Editing a minibinder against a bacterial acetyltransferase

The target was a bacterial acetyltransferase, an enzyme of the kind that transfers acetyl groups, and the binder was a minibinder of 92 residues.

Target sequence: MNYRLQRAVTDNLPQVLPLVQAYHLFENIQMTDESRNQAVGRLLSDSSLGGIWLIVVDTAISGYIALTFGYSIEFGGKDAFIDEFYIRPEFRGQGLGKHTLSQIQQEAKLLNIRALHLEVARLNTRAQKLYAQTNFQTRNKYMLMSARLT

Starting binder sequence: MKNEVKLLKKEKIKVKFKGFEFLLTGTAYTYKNSKGEEKKAAFIIAKALKKDPKAEKLLNKNVKEAMKKYAEEFKGYDEIYLAVAEAKGSKN

Predicted starting complex, target first:
Amino acid sequence: MNYRLQRAVTDNLPQVLPLVQAYHLFENIQMTDESRNQAVGRLLSDSSLGGIWLIVVDTAISGYIALTFGYSIEFGGKDAFIDEFYIRPEFRGQGLGKHTLSQIQQEAKLLNIRALHLEVARLNTRAQKLYAQTNFQTRNKYMLMSARLT
Amino acid sequence: MKNEVKLLKKEKIKVKFKGFEFLLTGTAYTYKNSKGEEKKAAFIIAKALKKDPKAEKLLNKNVKEAMKKYAEEFKGYDEIYLAVAEAKGSKN
């Protein structure tokens, strides 16, 4: 089994878009097709915003992981948020999630990213255990809050 | 930074196999590649309307043949991609 992370570029839009749409359908993420296509296209074409990596096993694309970049005073440099992480159903149960989380940390180090963040549902104990096994630590004193500005 | 991805159409069809219903959604769009060339692309996503292990097995086999037939509507496009999505209804 040959595993690699392949950073997607604009020419990979035909491989990336259907995966993102499948993930959004499963998670019931509400976006128009136009907004989704625009956001994905921007993330592929502007490397300063972040990146999307295709998870490739042998010759098959098994999923993707998307990072969005920030700049943190607290961490003294670039940081990143795991914005989306999706493995196609037929590729689950093979340890790809854990391996991908380890490999994306190595990719982030090469990009001079000092910290990698994520959010996980409180009831998703399986994902929480997976993240803990790959060096993520819960920040129990804090919670994520959002205000929609559009 | 300009967004060059333009939606052309989105269509849905239902198919039935062995008592289960599946929704096939075809999405067509254009984008500009790294060389500035406008490309025409489509993808078809299939999903079961109800979560069931038997339906998921059919999704990876018989429904893929239906997706290939549906993909013929996009003949001549630069890229045609087929994918499956999970049925909602799990406890996750």

The site was mostly helical. Binder strands lay across a largely nonpolar stretch of the target that included L13, P14, L17, P18, A22 and L25, with charged target residues such as D11, D33 and R92 around it. None of these binders was made or assayed, so every structure and binding effect is a prediction. Each design was built from the best one so far, called the incumbent, and compared with it.

1. After M1E, F43N and V84M, predicted binding to the target was reduced. In the binder's third strand, F43 had rested against target L17, P18 and Q21. The smaller, polar N43 kept P18 and hydrogen-bonded to Q21 but no longer reached L17. At the binder's N-terminus, E1 gave up methionine's contacts with target R42 and D46, while position 84 only grazed the target before and after. Lost packing was a plausible cause, though no single edit could be blamed. The starting design remained the incumbent.

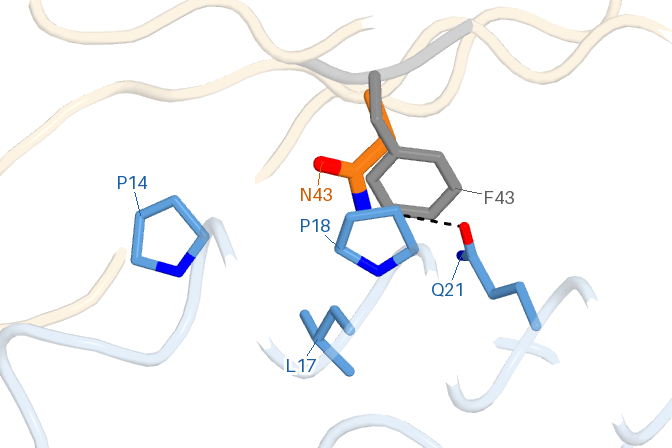
F43N beside target P14, L17, P18 and Q21, with the old side chain in gray, the new one in orange and target residues in blue. Throughout, dashed lines are the polar contacts of just the one model drawn; the text counts only contacts that most of the models share.

2. K47Y was predicted to be favorable for binding. The lysine, in the binder's third strand, had made no lasting contact with the target. Tyrosine settled against target L25, and binder A87 came to touch the same leucine. An aromatic ring offers a broad surface to an exposed aliphatic side chain, so better coverage of L25 probably explained the gain. This design became the incumbent, and Y47 was carried forward.

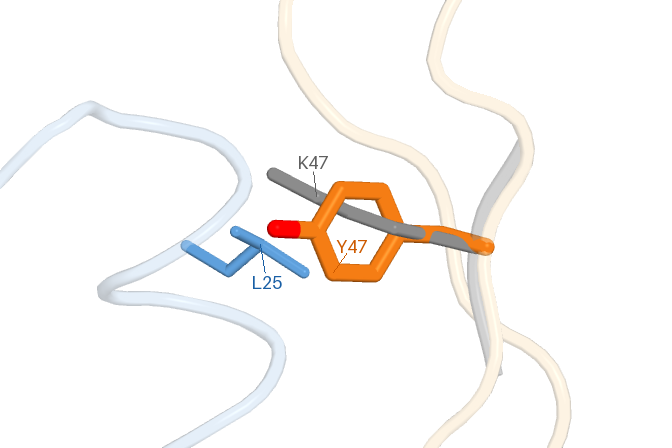
K47Y beside target L25.

3. For modelled binding to the target, Y29F was detrimental. In the incumbent, Y29 of the binder's second strand lay against target L17. Phenylalanine touched target L13 and P14 as well. Other contacts appeared elsewhere, including a salt bridge from binder K91 to target E27, although binder A87 left target L25. These contacts did not explain why removing the hydroxyl hurt, and they showed that a busier interface need not be a better one. Y29 stayed.

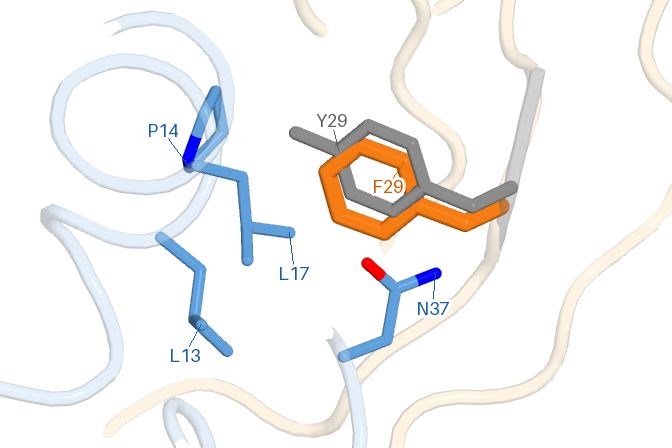
Y29F with target L13, P14, L17 and N37.

4. With the incumbent as the baseline, E86S lowered predicted affinity for the target. From a binder loop, E86 had leaned on target F26 and P89 and formed a salt bridge with target R92. Serine kept F26 and hydrogen-bonded to R92 but lost P89, and binder A87 again parted from target L25. The short, neutral side chain seemed to surrender both packing and charge pairing with too little in return. The edit was dropped.

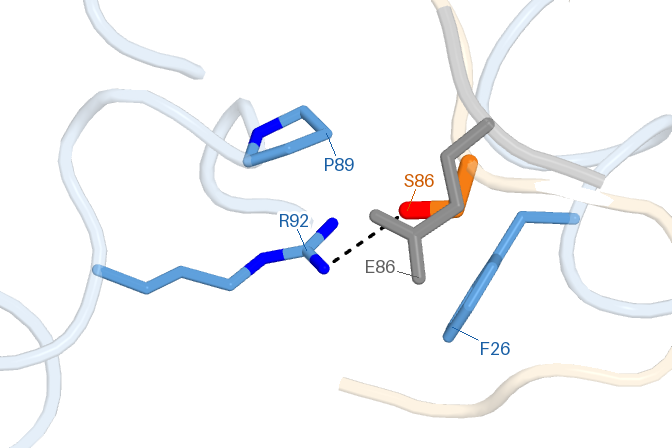
E86S with target F26, P89 and R92.

5. Predicted binding after K10L, T27V and Y47I was greatly reduced. In the incumbent, binder K10 on the first strand paired with target D33, binder T27 on the second only brushed target Q21 and D33, and binder Y47 covered target L25. The edited binder could not be placed reliably on the target, so its contacts were unknown. Removing a salt bridge and an aromatic ring together may have been too costly, but the effects could not be separated. The incumbent stood.

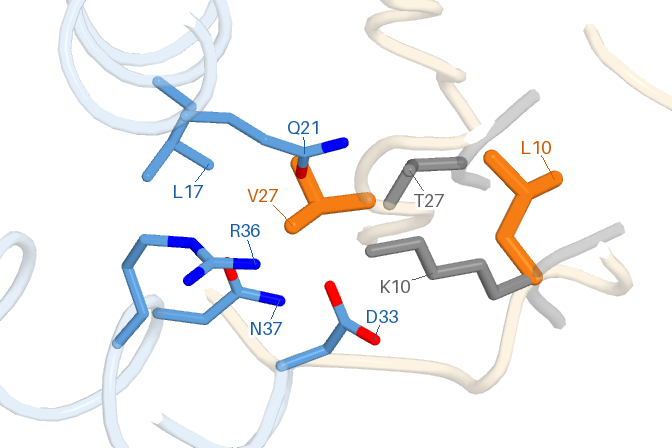
T27V and K10L, laid onto the earlier design's pose, with target L17, Q21, D33, R36 and N37.

6. E4Y was computed to be about neutral for binding. The glutamate, in the binder's N-terminal loop, had had no stable partner on the target. Tyrosine lay against target Q38, G41, R42 and S45, and backbone hydrogen bonds linked binder positions 2, 4 and 5 with Q38. Meanwhile, binder L7 lost its contact with target D33. The gains may have been offset by that loss, or by the cost of ordering a flexible end of the chain. The edit was not kept.

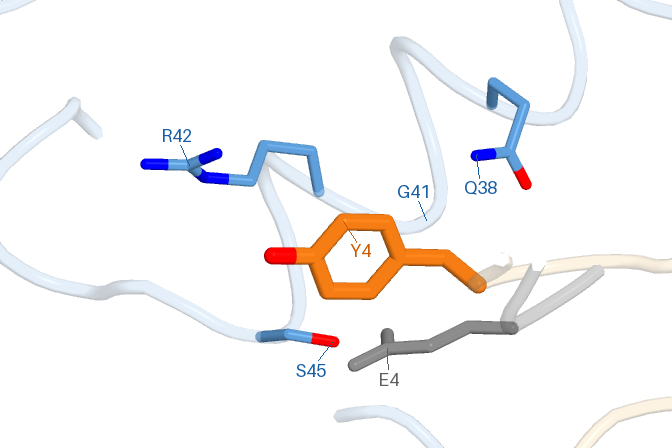
E4Y with target Q38, G41, R42 and S45.

7. For predicted binding to the target, A83E was beneficial. Alanine, in the binder's fourth strand, had not engaged the target in any consistent way. The longer glutamate reached target R88 and formed a salt bridge, with no other change in contacts. The likely lesson was that an idle position within reach of a charged target residue can gain from carrying the opposite charge. The new incumbent held both Y47 and E83.

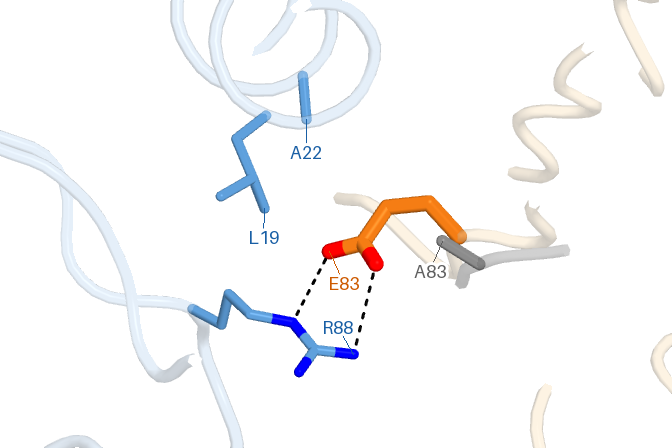
A83E with target L19, A22 and R88.

8. Relative to the incumbent, K10A, K32R and E79W together kept expected affinity near baseline. Binder A10 lost the salt bridge to target D33, but the edit also removed a positive charge from beside target R36, which may have compensated. Binder position 32 still only skimmed target T10, W79 met target P14 as the glutamate had, and binder I45 picked up target A22. The bridge to D33 thus looked dispensable, at least in this combination. None of the edits was carried forward.

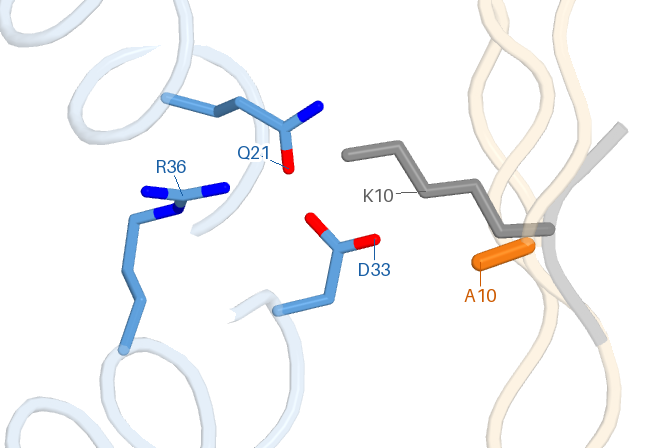
K10A with target Q21, D33 and R36.

9. After V5L, modelled binding to the target was sharply reduced. Both valine and leucine, in the binder's N-terminal loop, sat against target L13 and N37, and the only contact lost was between binder A87 and target L25. That hardly accounted for so large a drop. Shape offered one possible reason: valine branches at its beta carbon, next to the backbone, whereas leucine branches one carbon farther out and may have fitted this spot less well. The incumbent kept V5.

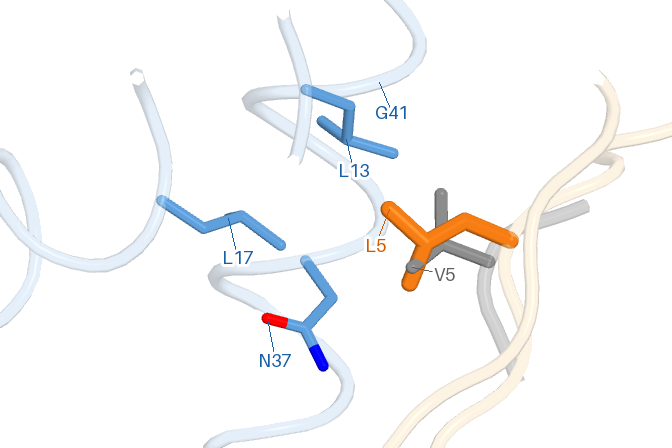
V5L with target L13, L17, N37 and G41.

10. E86P was predicted to be roughly neutral for binding. Proline gave up the salt bridge to target R92 but, unlike serine, preserved the packing against both F26 and P89 of the target. Farther along the binder loop, K88 replaced A87 against target L25, and binder G89 and S90 formed main-chain hydrogen bonds with the backbones of target L25 and F26. Retained packing and new backbone pairing may have made up for the missing charge. The incumbent, with E86, stayed in place.

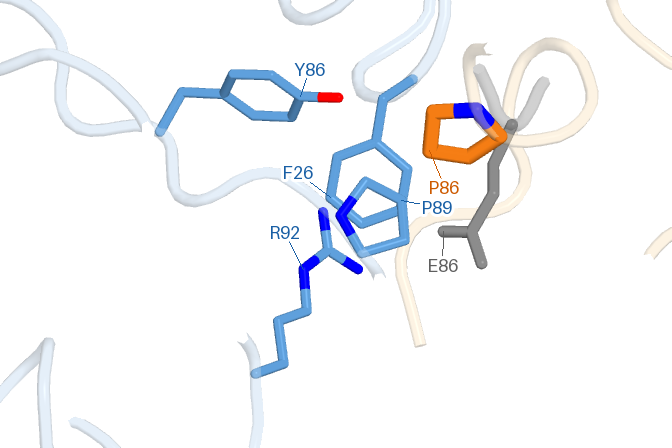
E86P with target F26, Y86, P89 and R92.

11. For computed binding to the target, the combination of V5T, K10S and Y29E was strongly detrimental. No trustworthy arrangement of the complex emerged, so only the old contacts could guide an explanation. Binder V5 and Y29 had both covered target L13, Y29 had also covered target L17, and binder K10 had paired with target D33. Bringing a hydroxyl and a carboxylate to that leucine patch was probably costly, since polar groups give up water when buried, although no edit was isolated. All were discarded.

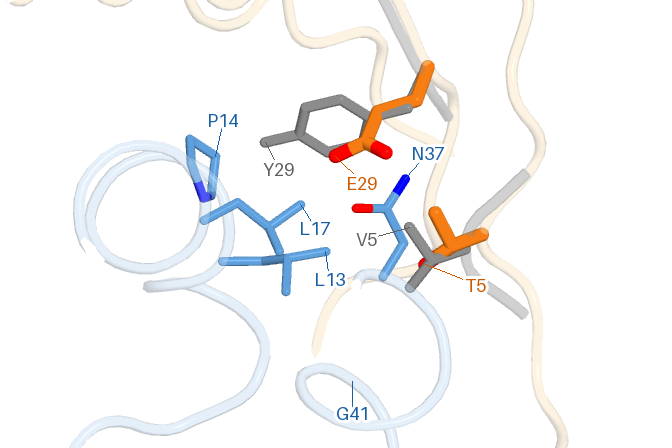
V5T and Y29E, laid onto the earlier design's pose, with target L13, P14, L17, N37 and G41.

12. Against the incumbent, T25N, Y47E and E83Q lowered predicted affinity by a wide margin. Binder E47 still touched target L25, but it presented a charge where an aromatic ring had been. Binder Q83 lay against target P18 and A22 and had no salt bridge to target R88. In the binder's second strand, N25 lost threonine's faint contact with target Q21. Replacing both of the residues behind the earlier gains probably drove the decline, in unknown shares. The incumbent was unchanged.

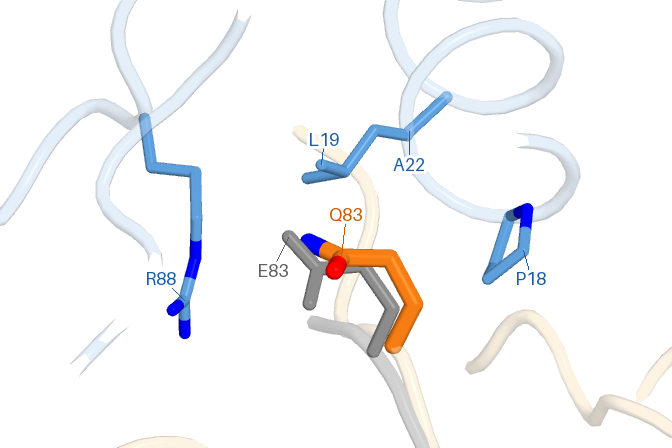
E83Q with target P18, L19, A22 and R88.

13. Expected binding after E83R was greatly reduced. The binder's arginine made contact with target P18 and R88, but it set a positive charge next to R88 where glutamate had formed a salt bridge. Contacts shifted elsewhere too, with binder A85 leaving target A22 and binder N3 gaining a hydrogen bond to target T10. Since glutamate had outperformed alanine and arginine fell far below glutamate, charge complementarity was the simplest reading of this position. E83 was retained.

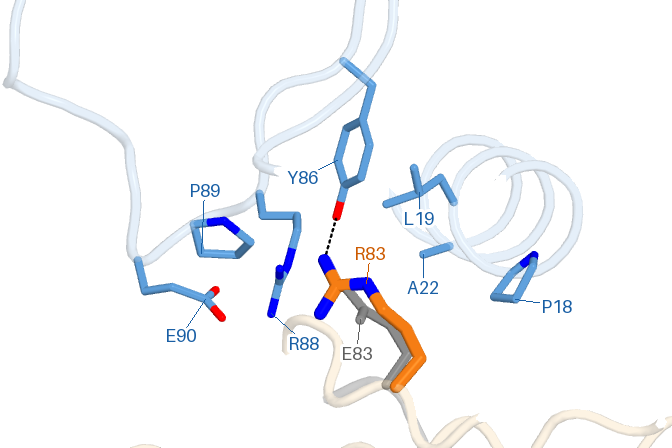
E83R with nearby target residues, including P18, A22 and R88.

14. E79H was modelled as essentially neutral for binding. Histidine, in the binder's fourth strand, rested on target P14 just as glutamate had, and no other contact changed. Tryptophan had done the same within design 8. Proline's side chain has no charge or hydrogen-bonding group to satisfy, which may be why such different partners served about equally well. The incumbent was not replaced.

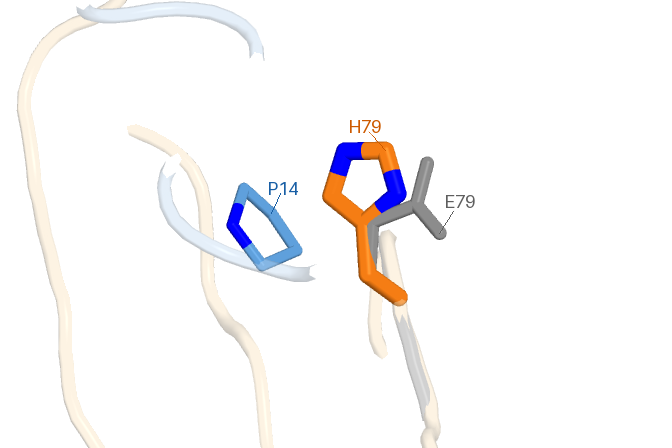
E79H beside target P14.

15. For predicted binding to the target, V5I, E79H and Y81E together were beneficial. Each binder position kept its target partners: I5 met L13 and N37, H79 met P14, and E81, also in the fourth strand, met P18. The only change was that binder I45 lost target P18, so the contacts left the gain unexplained. E79H alone had been neutral, which pointed toward the other edits or the combination. Isoleucine may have helped by adding nonpolar bulk while keeping the beta branch that leucine lacked. This design became the incumbent with all three edits.

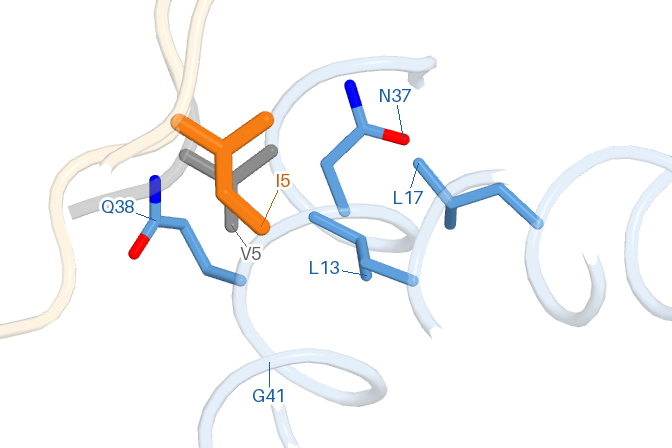
V5I with target L13, L17, N37, Q38 and G41.

16. With the new incumbent as the baseline, Y31I lowered computed affinity steeply. Isoleucine, in the binder's second strand, still touched target L13 and P14 as tyrosine had. The losses came at neighboring positions: binder Y29 left target L13 and L17 for N37, and binder F43 lost target Q21. This suggested that the tyrosine had helped hold the binder's other aromatic side chains against the target helix, besides making contacts of its own. The edit was rejected.

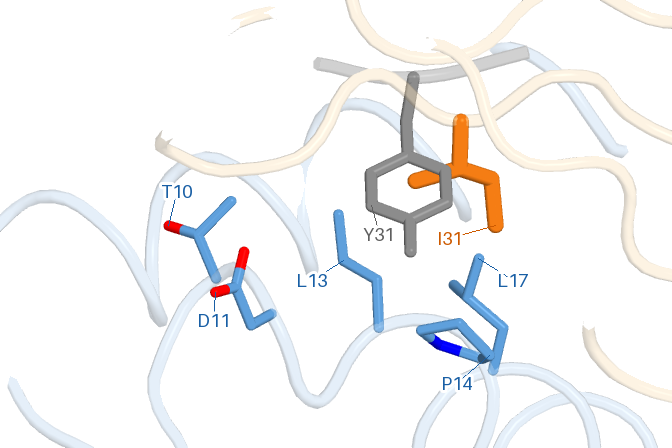
Y31I with target T10, D11, L13, P14 and L17.

The best design overall was design 15, which carried V5I, K47Y, E79H, Y81E and A83E. It was predicted to bind far better than the start, and its interface was modelled with confidence.

Final binder sequence: MKNEIKLLKKEKIKVKFKGFEFLLTGTAYTYKNSKGEEKKAAFIIAYALKKDPKAEKLLNKNVKEAMKKYAEEFKGYDHIELEVAEAKGSKN

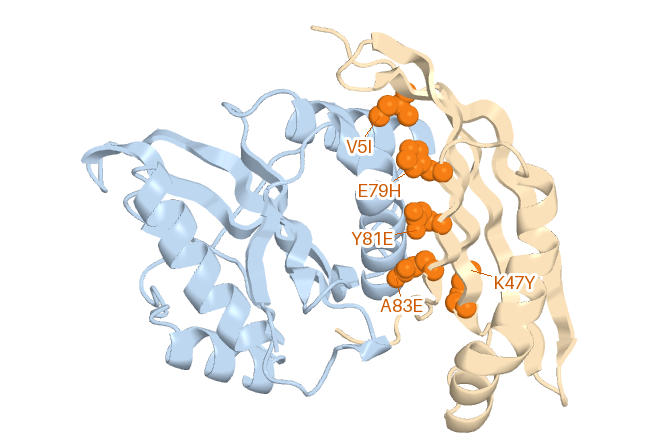
The whole final complex, with the target in pale blue, the binder in pale orange and the side chains that differ from the start as orange spheres.

The predictions favored a binder that covered the target's nonpolar helical surface with aromatic side chains: Y29 and Y31 over target L13, P14 and L17, F43 over target L17, P18 and Q21, and Y47 over target L25. Binder position 5 appeared to suit a nonpolar, beta-branched residue, valine or isoleucine. Beside this core, the predictions favored glutamate at binder position 83, facing target R88. Binder position 86 did best when it covered both target F26 and P89, either as glutamate paired with target R92 or as proline, while binder position 79 tolerated varied side chains. The choices to avoid, on these predictions, were arginine at binder position 83, leucine at 5, serine at 86, phenylalanine at 29 and isoleucine at 31. Polar or acidic replacements for the binder's rings at 29, 43 and 47 were also disfavored, though that evidence came only from combined edits.